Researcher: The target is antibiotic biosynthesis monooxygenase from Pseudomonas syringae: MSTQAKPIVLIAVLNAKTGKEAALKEALLALVEPTRAEPGNIEYVLFEKRDEAGTFYMRECFENQAALDAHVATAHYQQFAAVGGELFAQAPQLIFLDPVSD

The starting binder is an antibody Fv: VH: QVQLVQSGSELKKPGASVRISCKASGYNITAYPTNWVRQAPGQGLEWMGWIKAGADKTTYAQAFTGRFVFSLDTSVNTAYLQINSLEAGDTAVYYCARIYGLFLNFFRYWGQGTLVTVSS VL: QSALTQPPSASGSPGQSVTISCTGTSSDVGENQSVSWYQQHPGSAPKLIIYENSQRPSGVPDRFSGSKSGNTASLTVSGLQAEDEADYYCSSYDESGSYVFGGGTKLTVL

Modelled complex:
């Protein structure tokens, strides 16, 4: 990690349309291993809310802005973008975070 | 590399129609909405609306419900803005724009703009 | 129509800092809304310089910074350079999929 570049840290909150819970989970899972293989990805972990099927959180960390740019440009991201929008009940919330602990 | 290339400038008379094209490369236009933005001479940016494939959705900002028509031709990866019954007040630069990513709803990519001049 | 209010102009000398405000309602600039900023030089398309209130796309110098507090977003340009002379627009995206732009601020470098 460069001492002059801050990592890009975010949590994405993703809610499936009624009846699309399994489809959204499958589409999100398909992103996990290819994203982790990106040189600039530090963390990419998918969670489903306990006792609330179809509500997901993706914890993401990229080395810097260039790494996030590269992620959005990947084939796996663009494949998700082509079909994923039909699966959400509402626009996902992206929560950008500053690390405050070591 | 994502790129949006628009058709050239147009000089039209009041009452005519014009169709502006926006050809995308580096991505499939079915993956993201195509947004249109107007900028009249010496004025600011004005969001006109967007069109996306699939559900055949279009959204027009209130001021643009009527004479302005968005369309797509996915076979040539191109979006279109048609303006019917042109008026002098339609003189402006028209931009197409695309968001950064599916959850990143900010216009990262812009066409170069198309100047439409409406004069008698 | 613009629901976001920006000062029509701002100015500074080379090396100084300038802050441009963008004020809206809670539905435009509030806690759940993200603000972007665009730079536009004469004759050119707008260029995204800030997204998600404070993030910079690749290629944007770190002397451009953004913040948001309450219903006001701010763009700060530090270490002003001649090339920073341009029009600056804020924009927001609401949950309905609609965008709004501020009226724009003309930044002059003296």
């Amino acid at each position: 990690m460069s001492t002059q570049a801050k990592p890009i840290v975010l949590i994405a909150v993703l809610n499936a349309k009624t009846g699309k819970e399994a489809a959204l989970k499958e589409a999100l899972l398909a992103l996990v291993e290819p994203t982790r293989a990106e040189p600039g990805n530090i963390e990419y972990v998918l969670f489903e809310k306990r006792d609330e099927a179809g509500t997901f959180y993706m914890r993401e960390c990229f080395e810097n802005q260039a790494a996030l740019d590269a992620h959005v440009a990947t084939a796996h991201y663009q494949q998700f973008a082509a079909v994923g929008g039909e699966l959400f009940a509402q626009a996902p919330q992206l929560i950008f975070l500053d690390p405050v602990s070591d | 590399q994502v790129q949006l290339v628009q058709s050239g400038s147009e000089l039209k008379k009041p009452g005519a129609s014009v169709r502006i094209s926006c050809k995308a490369s580096g991505y499939n236009i079915t993956a993201y909405p195509t947004n249109w933005v107007r900028q009249a001479p010496g004025q600011g940016l004005e969001w006109m609306g967007w069109i996306k494939a699939g559900a055949d959705k279009t959204t027009y900002a209130q001021a643009f419900t009527g004479r302005f028509v968005f369309s797509l031709d996915t076979s040539v990866n191109t979006a279109y803005l048609q303006i019917n019954s042109l008026e002098a007040g339609d003189t402006a630069v028209y931009y197409c724009a695309r968001i950064y990513g599916l959850f990143l709803n900010f216009f990262r990519y812009w066409g170069q703009g198309t100047l439409v001049t409406v004069s008698s | 129509q613009s629901a976001l209010t920006q000062p029509p102009s701002a100015s500074g000398s080379p090396g100084q800092s300038v802050t441009i405000s963008c004020t809206g309602t809670s539905s435009d600039v509030g806690e759940n809304q993200s603000v972007s900023w665009y730079q536009q030089h004469p004759g050119s398309a707008p260029k995204l310089i800030i997204y998600e209130n404070s993030q910079r796309p690749s290629g944007v110098p770190d002397r451009f910074s953004g913040s948001k507090s309450g219903n006001t977003a701010s763009l700060t340009v530090s270490g002003l350079q001649a090339e920073d002379e341009a029009d600056y627009y804020c924009s927001s995206y609401d949950e309905s999929g609609s965008y709004v732009f501020g009226g724009g601020t003309k930044l002059t470098v003296l």

Where do they meet?

Modeller: At target helices bearing Gln65, Asp69 and Tyr77, a loop bearing Phe88, and a strand bearing Leu94 and Phe96. Binder residues are marked VH or VL and numbered sequentially along each chain; unmarked residues are the target's. All structures and binding effects here are predictions, so experiments might disagree.

Researcher: How would you describe the impact of VH Tyr32Phe/Leu104Tyr on binding?

Modeller: Positive, by prediction, so both carry forward. VH Phe32 keeps Ala81 and adds Gln78, while VH Tyr104 rests on Leu94 as leucine did. Improved packing may outweigh VH Arg108's lost salt bridge to Asp69.

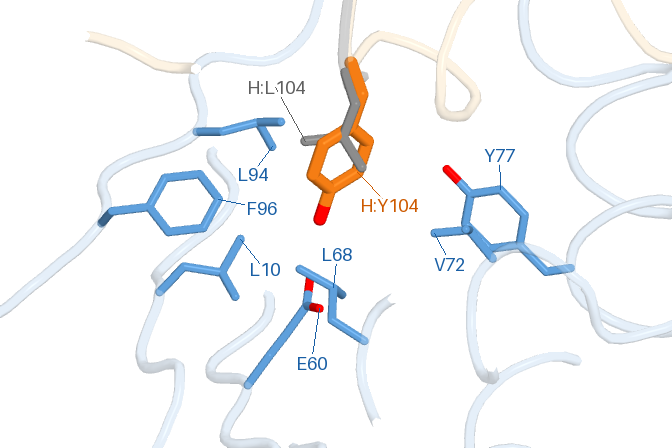
VH Leu104Tyr, old side chain gray and new orange, with target residues including Leu94 and Phe96 in blue. Each close-up shows one of several predicted models, with close polar atoms joined by dashes; a bond that most other predictions lack is treated as absent in the text.

Researcher: Does VH Tyr100Phe/VL Ser58Asp strengthen binding?

Modeller: No, predicted binding is weaker than for the best design so far. Lacking the hydroxyl, VH Phe100 keeps its packing but loses hydrogen bonds to Gln65 and Asp69. VL Asp58 trades a hydrogen bond to Asp69 for probable charge repulsion.

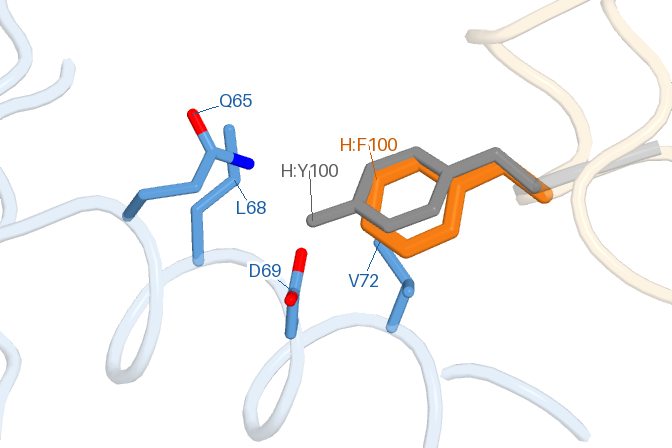
VH Tyr100Phe with target Gln65, Leu68, Asp69 and Val72.

Researcher: Pick the word for VH Phe32Leu/Leu102Phe: stronger or weaker?

Modeller: Neither; modelled binding is about equal, and the pair is left behind. VH Leu32 loses Gln78 and only grazes Ala81, while the larger VH Phe102 adds Gly84, Gly85 and Phe88. These effects may cancel.

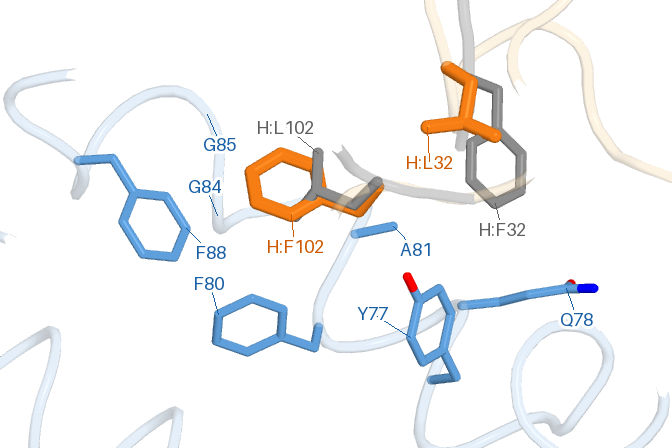
VH Phe32Leu/Leu102Phe with target Tyr77, Gln78, Ala81 and Phe88.

Researcher: What is the impact of VH Phe106Ala/VL Gln55Met?

Modeller: Positive in the predictions, and both stay. VL Met55 adds Ile8 to its Phe96 contact, plausibly suiting that hydrophobic patch better than glutamine. VH 106 has no steady contact either way, though nearby VH Tyr104 gains Val72.

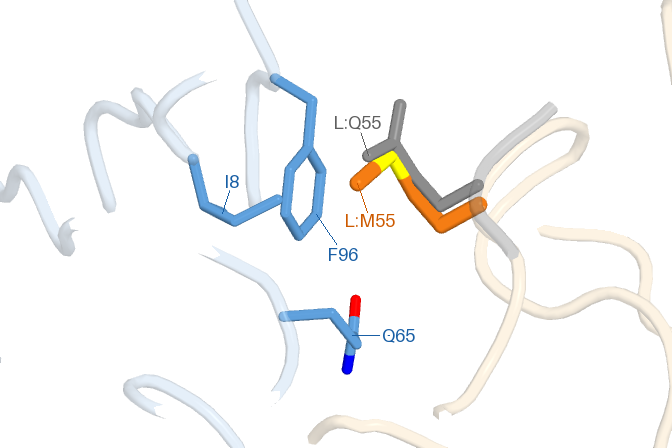
VL Gln55Met with target Ile8, Gln65 and Phe96.

Researcher: Does VH Phe32Gly/VL Tyr51Phe improve binding?

Modeller: No, it is expected to weaken. Glycine removes the VH ring that lay against Tyr77, Gln78 and Ala81. VL Phe51 still touches Gln65 but cannot hydrogen-bond to it. Either loss could matter.

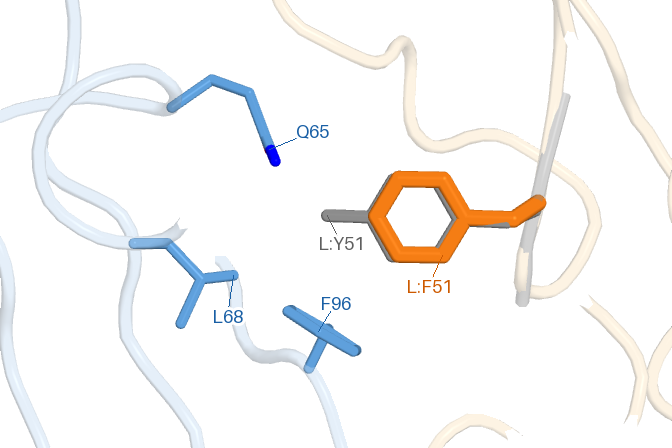
VL Tyr51Phe with target Gln65, Leu68 and Phe96.

Researcher: Stronger or weaker for VH Tyr100Asp/Phe103Val?

Modeller: Much weaker, as computed. This mutant cannot be placed reliably, so its contacts are unknown. Aspartate might repel Asp69, and valine may be too small to replace a ring covering Phe88, Ala91 and Pro92.

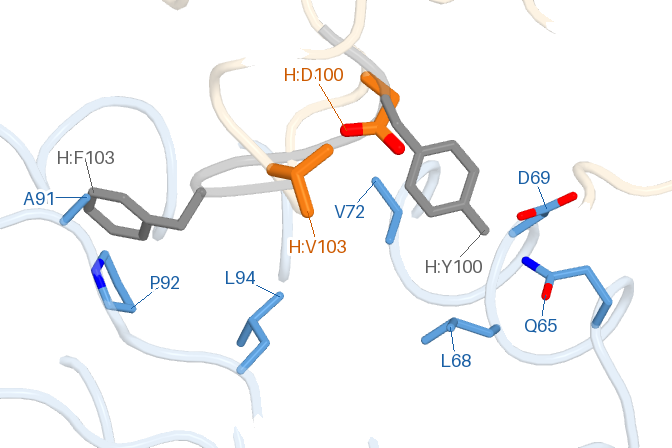
VH Tyr100Asp/Phe103Val with target Gln65, Asp69, Ala91 and Pro92.

Researcher: How does VH Tyr104Asn/VL Tyr93Phe affect binding?

Modeller: Very negatively, by prediction. VH Tyr104 lay against Leu68, Val72, Leu94 and Phe96; small, polar asparagine just brushes Leu94, probably leaving that greasy surface poorly covered. VL 93 loses a faint contact with Ala91.

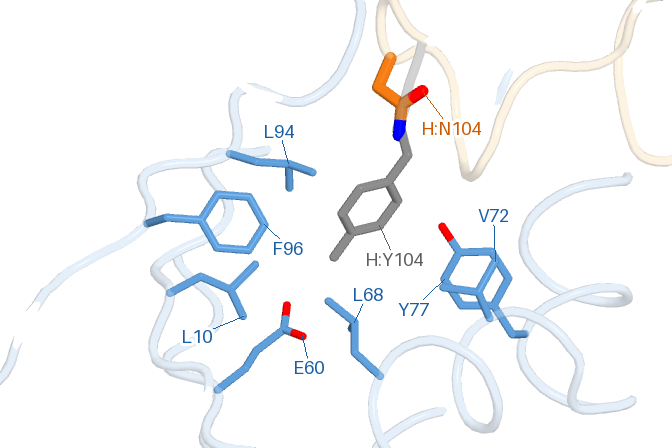
VH Tyr104Asn with target Leu68, Val72, Leu94 and Phe96.

Researcher: Does VH Phe103Leu/VL Pro57Arg strengthen binding?

Modeller: No, modelled binding gets far weaker, and no dependable arrangement emerges. Losing the ring against Phe88, Ala91 and Pro92 may hurt, as may a bulky, charged arginine where proline skimmed Gln65.

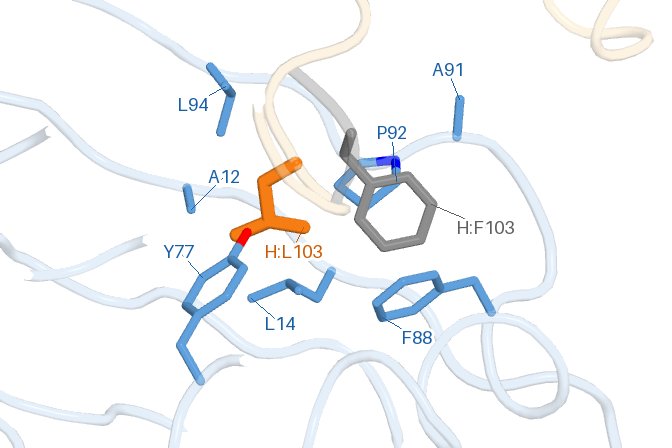
VH Phe103Leu with target Phe88, Ala91, Pro92 and Leu94.

Researcher: Is VH Ala31Tyr/Tyr100Val stronger or weaker?

Modeller: Weaker, in the predictions. VH Tyr31 keeps Gln78 and adds Ala82, but short VH Val100 hardly reaches Val72 and loses the hydrogen bonds to Gln65 and Asp69. The added packing apparently cannot compensate.

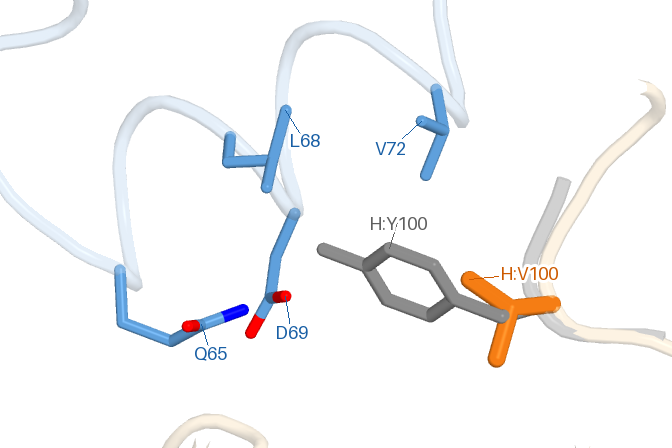
VH Tyr100Val with target Gln65, Leu68, Asp69 and Val72.

Researcher: How would you describe the effect of VH Tyr104Lys/VL Asn32Asp?

Modeller: Negative, as modelled. VH Lys104 leaves tyrosine's hydrophobic patch for Ala91, perhaps because burying a charge is costly, and VH Tyr100 loses hydrogen bonds to Gln65 and Asp69's backbone. VL 32 only grazes Gln93 either way.

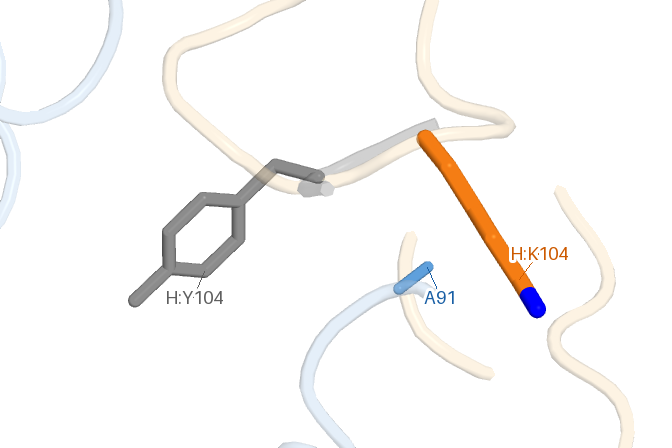
VH Tyr104Lys with target Ala91, the old binder overlaid on the new pose.

Researcher: Does VH Tyr100Asn/VL Met55Tyr tighten binding?

Modeller: No, it is predicted to weaken sharply, and the mutant's placement is uncertain. Asparagine may be too short to reproduce tyrosine's bonds to Gln65 and Asp69, while a rigid ring may fit Ile8 and Phe96 less well than methionine.

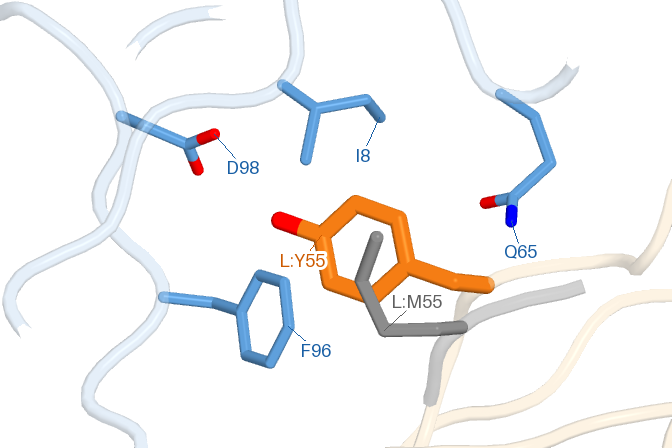
VL Met55Tyr with target Ile8, Gln65, Phe96 and Asp98.

Researcher: Which word fits VH Thr34Ile/VL Ser96Asn: stronger or weaker?

Modeller: Stronger, by prediction, so both are kept. Neither position steadily touches the target before or after. VH Lys52 gains a hydrogen bond to Ala82's backbone, suggesting an indirect effect.

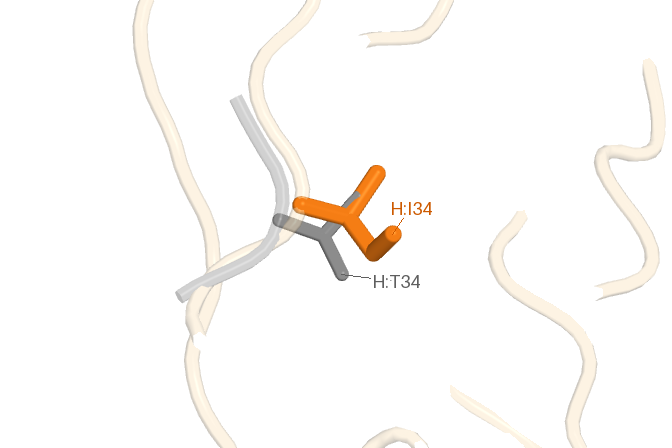
VH Thr34Ile, with no target residue close enough to draw.

Researcher: What impact does VH Lys57Glu/VL Glu95Leu have?

Modeller: A negative one on computed binding. VH Lys57 brushed Glu86, which glutamate may repel. VL 95 makes no steady contact either way. Elsewhere, VH Lys52 loses its Ala82 bond and VL Glu52 loses Leu94.

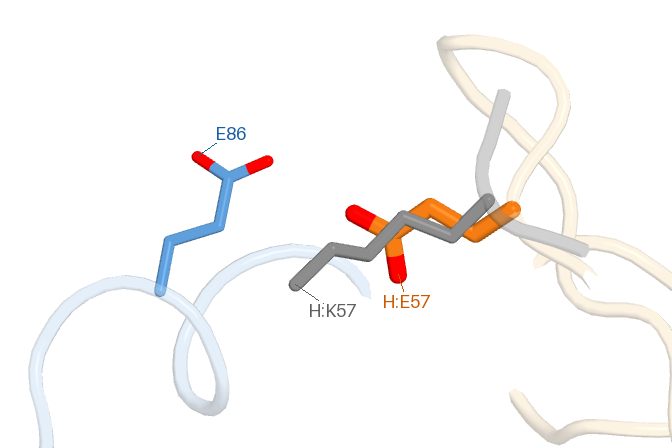
VH Lys57Glu with target Glu86.

Researcher: Does VH Ile29Phe/Lys57Glu strengthen binding?

Modeller: Yes, predicted binding strengthens, and both carry forward. VH 29 still has no steady contact, but VH Asn28 now touches Gln78 and bonds to it through its own backbone. VH Glu57 again sits near Glu86, yet VH Lys52's bond survives. The partner mutations probably explain why this mutant and the previous one differ.

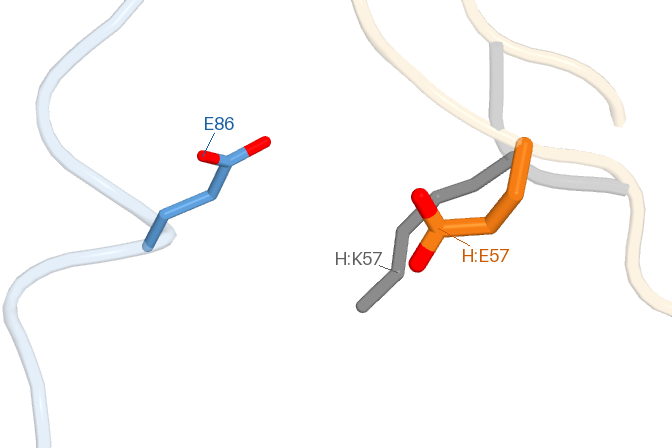
VH Lys57Glu beside target Glu86.

Researcher: Stronger or weaker for VL Tyr93Ala/Gly97Leu?

Modeller: Neither; expected binding is about equal, so the best design so far stands. Both positions lack steady contacts before and after, and VL Glu52 regains Leu94 without evident benefit.

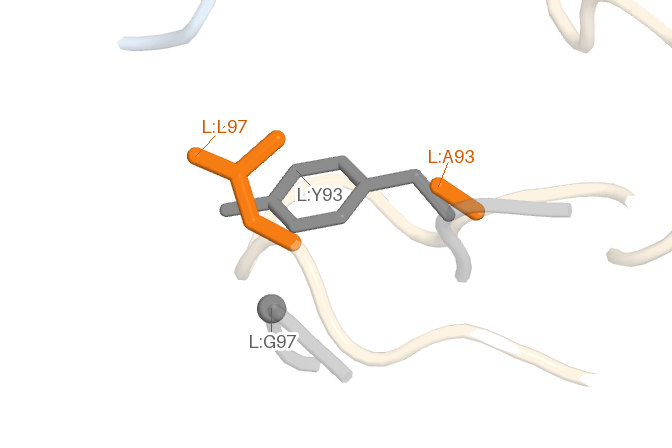
VL Tyr93Ala/Gly97Leu, with no target residue close enough to draw.

Researcher: How does VL Tyr51Phe/Met55Lys affect binding?

Modeller: Negatively, as modelled. VL Phe51 loses the hydrogen bond to Gln65, while VL Lys55 keeps Phe96 but loses Ile8. A charge probably suits that nonpolar patch poorly.

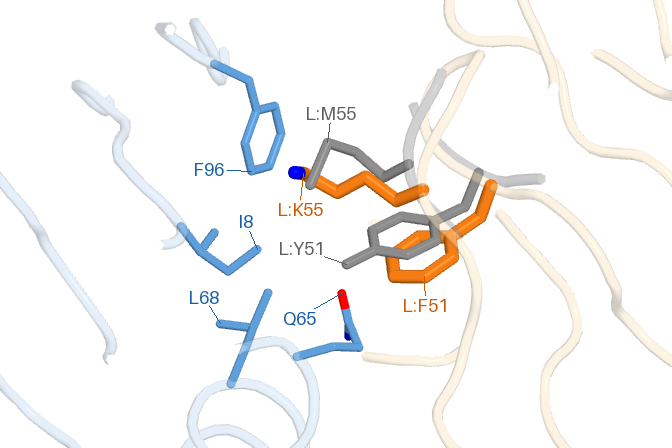
VL Tyr51Phe/Met55Lys with target Ile8, Gln65, Leu68 and Phe96.

Researcher: Which design is best overall?

Modeller: The one with VH Ile29Phe/Tyr32Phe/Thr34Ile/Lys57Glu/Leu104Tyr/Phe106Ala and VL Gln55Met/Ser96Asn, predicted to bind far better than the start: VH: QVQLVQSGSELKKPGASVRISCKASGYNFTAFPINWVRQAPGQGLEWMGWIKAGADETTYAQAFTGRFVFSLDTSVNTAYLQINSLEAGDTAVYYCARIYGLFYNAFRYWGQGTLVTVSS VL: QSALTQPPSASGSPGQSVTISCTGTSSDVGENQSVSWYQQHPGSAPKLIIYENSMRPSGVPDRFSGSKSGNTASLTVSGLQAEDEADYYCSSYDENGSYVFGGGTKLTVL

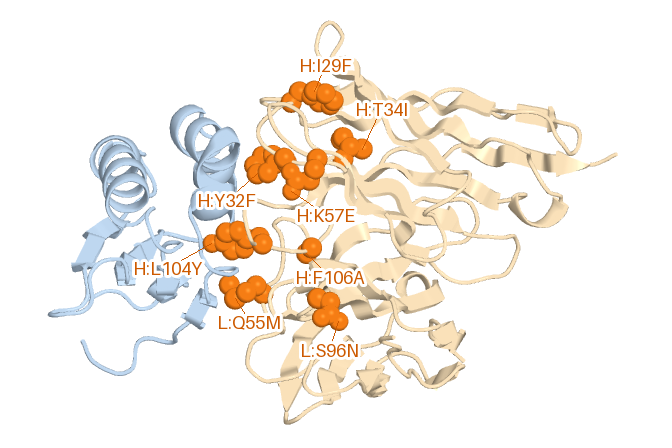
The final complex, target pale blue and binder pale orange, with side chains that differ from the start as orange spheres.

Researcher: What does this target want from a binder?

Modeller: The mutations came in pairs, so individual roles are inferred. The predictions favor an aromatic-rich CDR-H3: VH Tyr100 hydrogen-bonding to Gln65 and Asp69, VH Phe103 against Phe88 and Pro92, and VH Tyr104 over Leu94 and Phe96. VH 102 appears to accept leucine or phenylalanine.

Around that core, they favor phenylalanine at VH 32 against Gln78 and Ala81, flexible, nonpolar methionine at VL 55, and hydroxyls at VL 51 and VL 58 for Gln65 and Asp69. Larger hydrophobic residues at VH 29 and VH 34 may help indirectly. They disfavor shrinking the core aromatics, removing hydrogen-bonding hydroxyls, placing acids beside Asp69, and putting charges on the hydrophobic strand surface.